Engineer: The target is a DUF1971 domain-containing protein from Alphaproteobacteria: MPIPEGHVSTRRSPEFTQDTIPPALRQAHETTHDTWVVIHVLEGRLRYCTISPASETVLEPGRPGEIEPEVKHRVEPLGVVRFYLEFHYPPERHPTPNA

The starting design is a 92-residue minibinder: SSEEERRKAMEELVAEMRSMGFSESTVEKMKAATAGFTAEHLRAVAEALRELRRKGLVSSDPRELKRAVERMGFDEAYDYLPFALELVLNSQ

In silico complex, binder last:
């Protein structure tokens, strides 16, 4: 499902590789309500797995993953990979800086 | 070396967390959450904590601190502190 139009991209993770991915991302976890995450693969392939309902998708450059709020998931590198996460929040939960 | 620089940056981050009153359990969760960070990223997290302290935003509760950082509107491209805090909170 696409990210709701009111959501803003205000945070991103460092770039990770198969050697630098935080262990927490390889364990089943979920985002808080109303937070979408986009997985951007820059090189290689990353397996994105949801838990309930169970699914598996292979992500690669040009084929980003979208994580819906409260969906329990994990990621698994498929060999050499480089990727990062982009967080999208509703404006009221993550207000933009004053101009 | 880059490993030595990372170790020094991590020690700096841990020192900042302890000065803000974070528990040792939370410090260990931060180490795990930032395992993939470079020395430059770790220094950015530590600097963000120092900036918060300079502004009087001292909290040992990661949820309150994350909310405070988000209201301040750090540069989203390099906003590693709230991401690290989110991972700390999700490691419950």
């Amino acid at each position: 499902m696409p990210i709701p139009e009111g959501h803003v991209s205000t945070r991103r993770s460092p770039e990770f590789t198969q050697d630098t991915i935080p262990p927490a991302l390889r364990q089943a976890h979920e985002t808080t309500h109303d937070t979408w995450v986009v997985i951007h693969v820059l090189e290689g392939r990353l397996r994105y797995c949801t838990i309930s309902p169970a699914s598996e998708t292979v992500l690669e450059p040009g084929r980003p993953g979208e994580i819906e709020p409260e969906v329990k998931h994990r990621v698994e590198p498929l060999g050499v990979v480089r990727f990062y996460l982009e967080f999208h929040y509703p404006p009221e939960r993550h207000p933009t800086p004053n101009a | 070396s880059s490993e030595e620089e990372r170790r020094k940056a991590m020690e700096e981050l841990v020192a900042e967390m302890r000065s803000m009153g974070f528990s040792e359990s939370t410090v260990e969760k931060m180490k795990a959450a930032t395992a993939g960070f470079t020395a430059e990223h770790l220094r950015a997290v530590a600097e963000a904590l120092r900036e918060l302290r300079r502004k009087g935003l001292v909290s040992s509760d990661p949820r309150e601190l994350k909310r405070a950082v988000e209201r301040m509107g750090f540069d989203e491209a390099y906003d590693y502190l709230p991401f690290a805090l989110e991972l700390v909170l999700n490691s419950q």

How does it sit?

Analyst: Mainly on its fifth helix. Binder F83 nestles among target S13, P14, F16, L85 and F87. Binder D79 and P82 lean on target R11, Y80 on P14, and L87 on P22. Outside that helix, binder F37 covers target P14 and F16, and H41 meets P14. All structures and binding effects here, however plausible, are computed rather than measured.

Engineer: Does L87Q+N90A hold the target as well as the start?

Analyst: No, it is predicted to hold less well. Binder L87 rests on target P22, while N90 only grazes target E30. The mutant has no reliable pose. Losing a nonpolar contact could explain that, but neither mutation is tested alone.

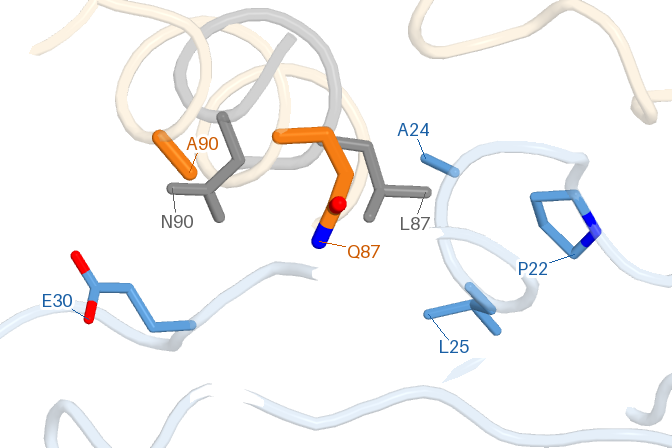
L87Q+N90A near target P22, A24, L25 and E30, with old side chains gray, new ones orange and target residues blue. These views use one predicted model apiece and draw its polar contacts as dashes; the text goes by what most predictions agree on, which may be fewer bonds.

Engineer: Can R67E+L87Q out-bind the incumbent, our best design so far?

Analyst: No, it falls short in the predictions, again without a dependable pose. Binder R67 has no consistent target contact, so suspicion falls on the shared L87Q: polar glutamine may suit target P22 poorly.

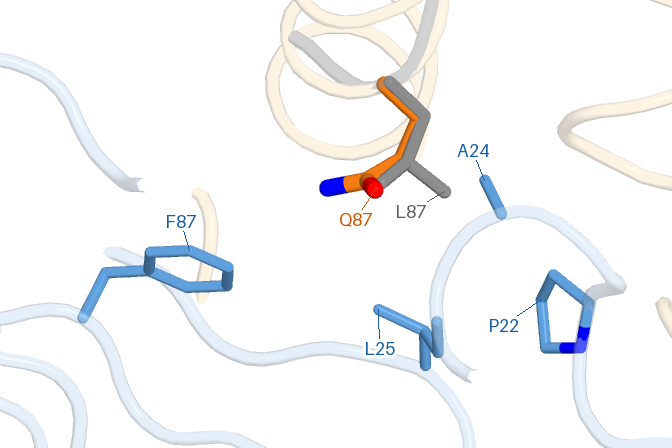
L87Q, laid onto the earlier design's pose, near target P22, A24, L25 and F87.

Engineer: What does F37W do to affinity?

Analyst: It reduces predicted affinity. The binder's loop phenylalanine lies against target P14 and F16, whereas tryptophan yields no clear placement. The larger ring may not fit.

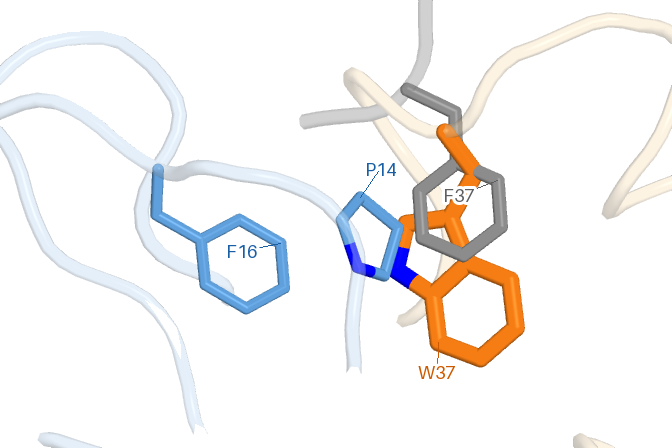
F37W beside target P14 and F16.

Engineer: How does Y78F+P82H bind compared with the incumbent?

Analyst: More tightly, by prediction, so both mutations stay. Binder H82 keeps proline's contact with target R11 and also reaches target Y89, hydrogen-bonding to it. Binder F78 merely brushes R11, where tyrosine had no steady contact. The backbones of binder V69 and M72 gain hydrogen bonds to R11, and that of E70 to target H94. Histidine's reach looks useful, though the credit is shared.

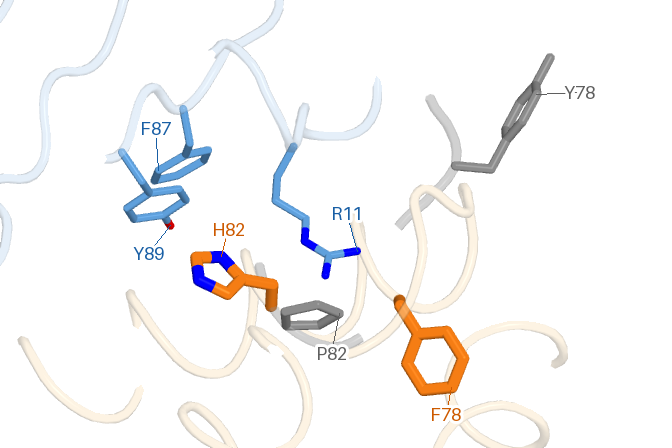
Y78F+P82H with target R11, F87 and Y89.

Engineer: What would you expect from Y80R?

Analyst: Expect much weaker binding. Binder Y80 lies against target S13 and P14, and with arginine no convincing pose emerges. Aromatic rings stack well on proline, which a flexible, charged chain probably cannot imitate.

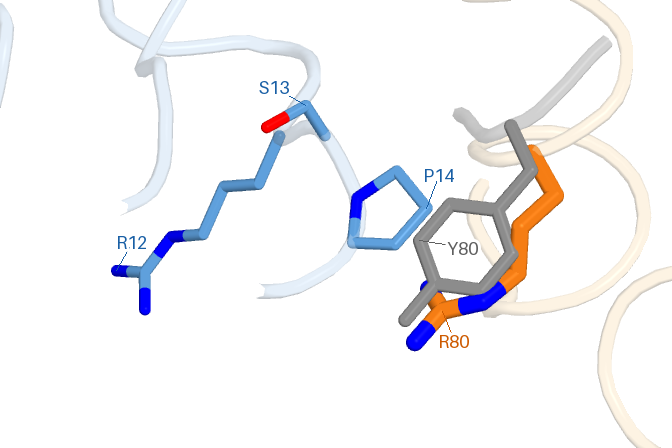
Y80R near target R12, S13 and P14.

Engineer: I need something at least as good as the incumbent. Does A32V+F83I clear that bar?

Analyst: No, its computed binding falls short. Binder V32 settles against target P23, which alanine only skims. But I83 retains just target S13 and F87, giving up phenylalanine's contacts with F16, P22 and L85. Isoleucine seems too small for this patch, although two things change at once.

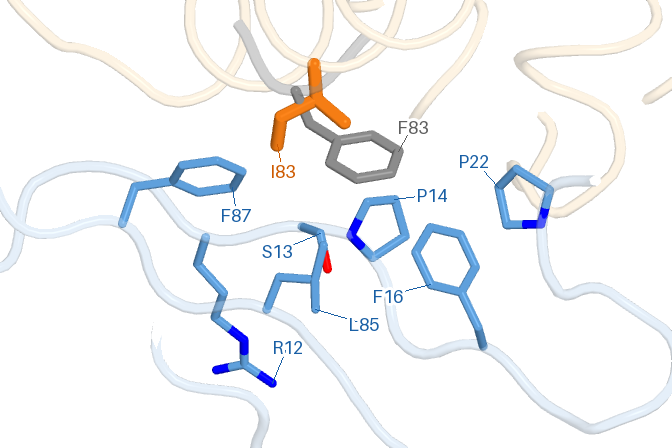
F83I among target S13, P14, F16, P22, L85 and F87.

Engineer: Does F37L+E70A hold on as well as the incumbent?

Analyst: No, the modelled hold is weaker. Binder L37 keeps target P14 but loses F16. Binder A70 gives up glutamate's contacts with target R93 and H94, only grazing R11 and P95. Either loss could matter.

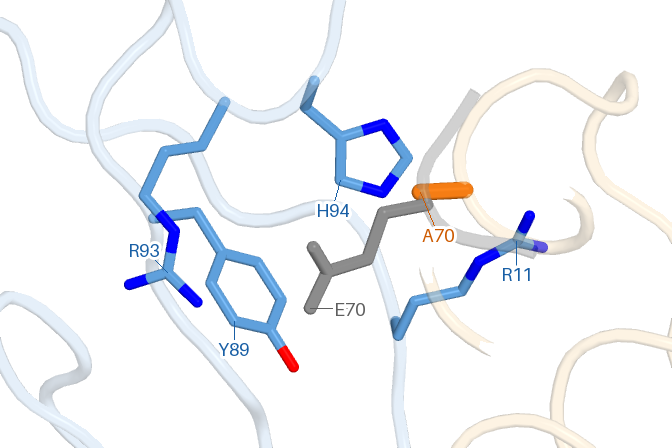
E70A near target R11, Y89, R93 and H94.

Engineer: Can K66R+E86S out-bind the incumbent?

Analyst: No, they roughly tie in the predictions, so the incumbent stays. Binder K66 and E86 both hydrogen-bond to target T32, and E86 also touches target F87. Arginine scarcely reaches T32, and serine makes no lasting contact. Those hydrogen bonds appear dispensable.

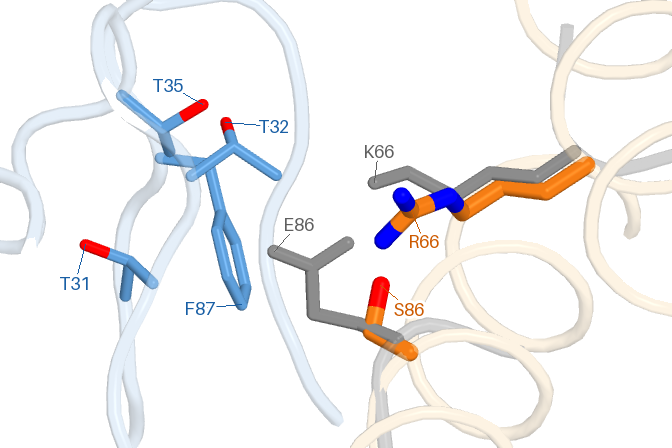
K66R+E86S near target T31, T32, T35 and F87.

Engineer: What does F83Y do to affinity?

Analyst: It lowers predicted affinity. Binder F83 is surrounded by target S13, F16, P22, L85 and F87, and adding a hydroxyl leaves the pose uncertain. That largely nonpolar patch probably lacks room or a partner for it.

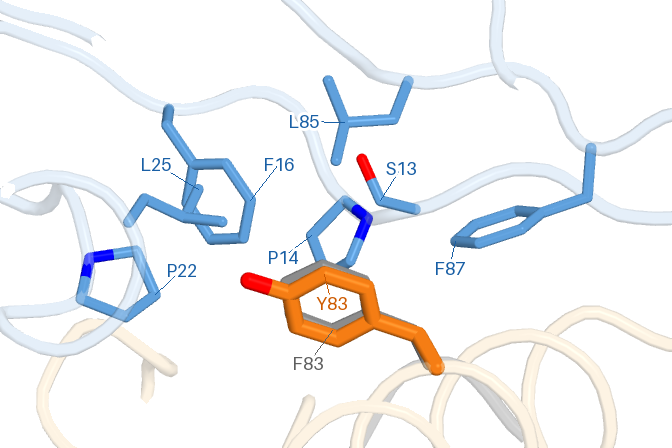
F83Y among target S13, P14, F16, P22, L85 and F87.

Engineer: Describe how F78Q+N90K binds relative to the incumbent.

Analyst: It is predicted to bind more weakly, with no trustworthy pose. Binder N90 hydrogen-bonds to the backbone of target E30, which lysine may not reproduce. Binder F78 hardly meets target R11, but could support the binder's own fold. The causes cannot be separated.

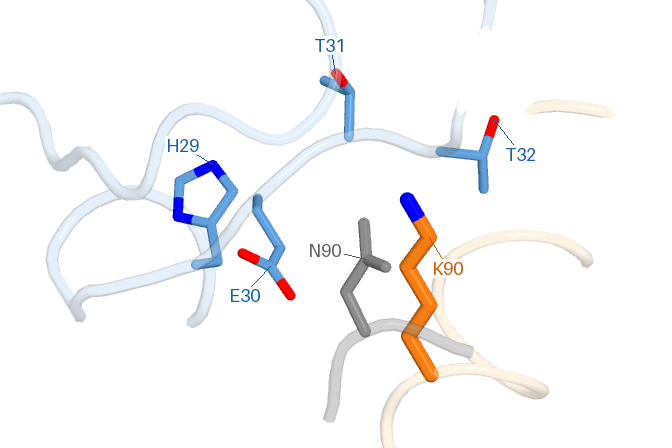
N90K near target H29, E30, T31 and T32.

Engineer: What should I expect from E86P+L87V?

Analyst: Expect far weaker binding, and no settled pose. In the incumbent, binder E86 meets target T32 and F87, and binder L87 covers target P22 and A24. Since serine is tolerated at 86, I suspect proline distorts the helix, while the shorter valine may also lose packing.

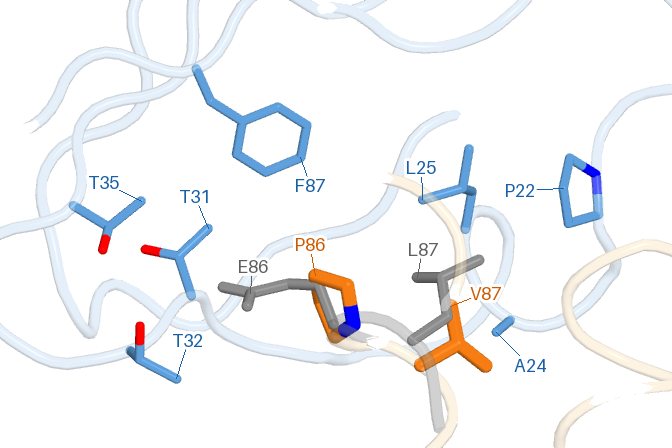
E86P+L87V, laid onto the earlier design's pose, near target P22, A24, T32 and F87.

Engineer: Does D79N+H82Q at least match the incumbent?

Analyst: No, it is predicted to fall short. Binder N79 trades aspartate's salt bridge with target R11 for a neutral hydrogen bond. Binder Q82 still hydrogen-bonds to target Y89 but no longer packs against it. The charge, the ring or both probably matter.

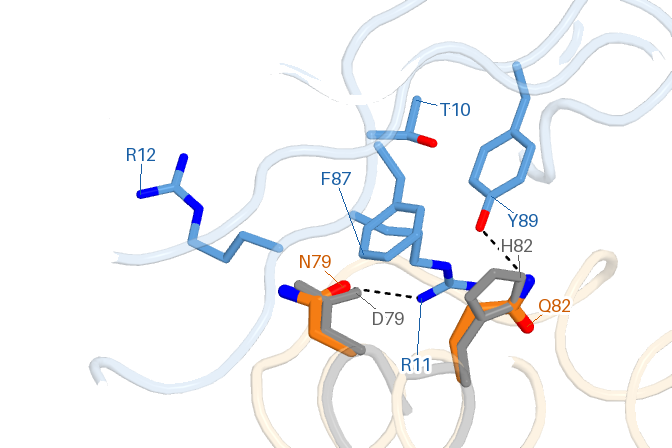
D79N+H82Q with target R11, R12, F87 and Y89.

Engineer: Does G73P hold the target as well as before?

Analyst: Yes, and even better in the predictions, making it the incumbent. This binder loop position keeps its backbone hydrogen bond to target R11, and binder K66 ends up near the like-charged target R93. The contacts do not explain the gain; proline may stiffen the loop in a useful shape.

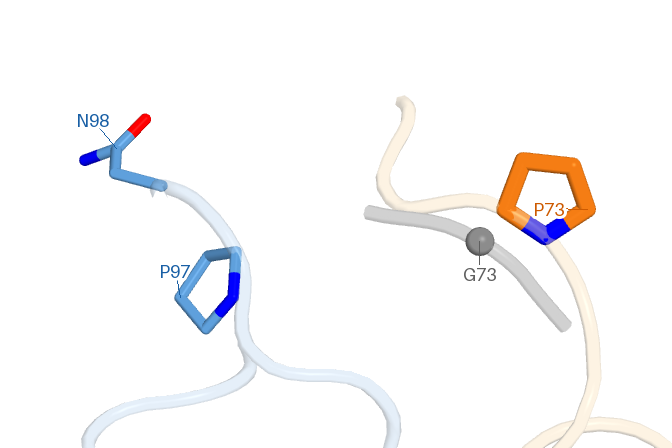
G73P with target P97 and N98.

Engineer: Can E70L+F74K out-bind that incumbent?

Analyst: Yes, it is predicted to, and both mutations carry forward. Binder L70 abandons glutamate's salt bridge to target R93 and contacts with H94, resting on Y89 instead. Binder K74 keeps phenylalanine's contact with target T10 but loses R11. Binder D79 gains target R12, and K66 no longer sits near R93. Leucine may supply packing that alanine could not, though neither is tested alone.

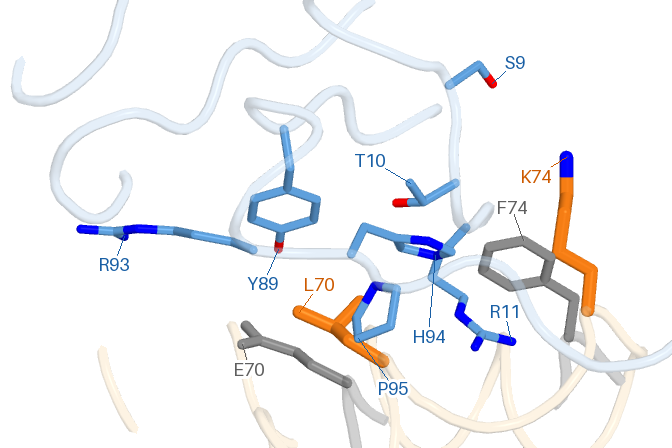
E70L+F74K near target T10, R11, Y89, R93 and H94.

Engineer: What does A33R+E86L do to affinity?

Analyst: It sharply reduces predicted affinity, leaving no credible pose. Binder E86 now touches target F87 and hydrogen-bonds to Y89, a bond leucine cannot make. Yet serine did without such contacts earlier, so a bulky arginine replacing binder A33, at the edge of target P22, is also suspect.

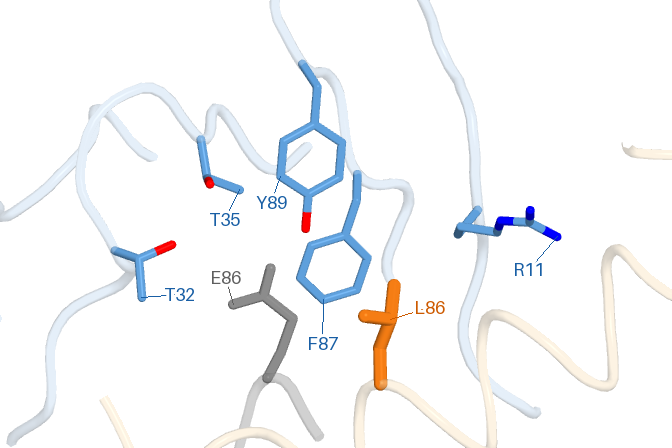
E86L, laid onto the earlier design's pose, near target T32, F87 and Y89.

Engineer: How does Y80Q+N90D compare with the incumbent?

Analyst: Its modelled binding is weaker. Binder Q80 keeps target P14 but loses S13. Binder D90 loses asparagine's hydrogen bond to the backbone of target E30, and its negative charge may be unwelcome beside that glutamate. Binder D79 also loses packing against target R11 and R12. Either mutation could be responsible.

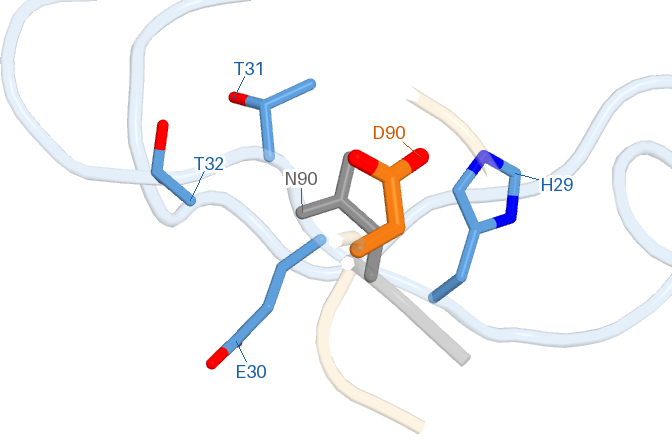
N90D near target H29, E30, T31 and T32.

Engineer: What would you expect from H41E+E86H?

Analyst: Expect stronger binding, probably, so both are kept. Binder E41 presses on target P14, which histidine only brushes. Binder H86 gives up the hydrogen bond to target Y89 but lies against T31 as well as F87. Binder D79 gains a hydrogen bond to target R12's backbone, while N90 loses its own to target E30. Better packing may outweigh the lost bonds, with neither mutation isolated.

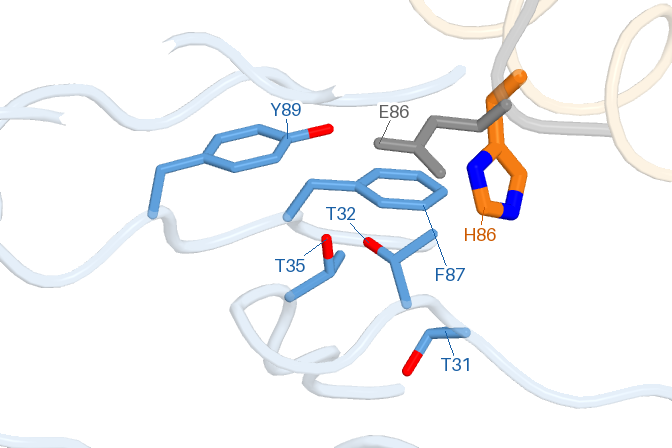
E86H among target T31, T32, T35, F87 and Y89.

Engineer: Which design is best overall?

Analyst: That last mutant, Y78F+P82H+G73P+E70L+F74K+H41E+E86H relative to the start. It is predicted to bind far better than the starting design, with a confidently modelled interface: SSEEERRKAMEELVAEMRSMGFSESTVEKMKAATAGFTAEELRAVAEALRELRRKGLVSSDPRELKRAVLRMPKDEAFDYLHFALHLVLNSQ

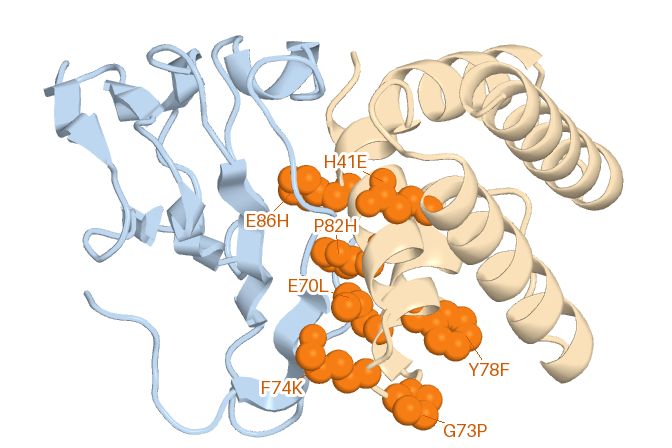
The final complex, target pale blue and binder pale orange, with side chains that differ from the start as orange spheres.

Engineer: So what does this target want from a binder?

Analyst: The predictions favor nonpolar cover for target P14, F16, P22 and F87: phenylalanine at binder 37 and 83, tyrosine at 80 and probably leucine at 87. Around target R11, they favor aspartate at binder 79 and backbone hydrogen bonds from 69, 72 and 73, with proline at 73. Histidine at binder 82 and leucine at 70 engage target Y89, histidine at 86 covers target T31 and F87, and glutamate at 41 meets P14, though the evidence for these, and for aspartate, comes from paired mutations.

They disfavor tryptophan at binder 37, tyrosine at 83 and arginine at 80. Less certainly, avoid smaller side chains at 37 and 83, glutamine at 80 or 87, a charge at 90, and proline at 86 in the main binding helix.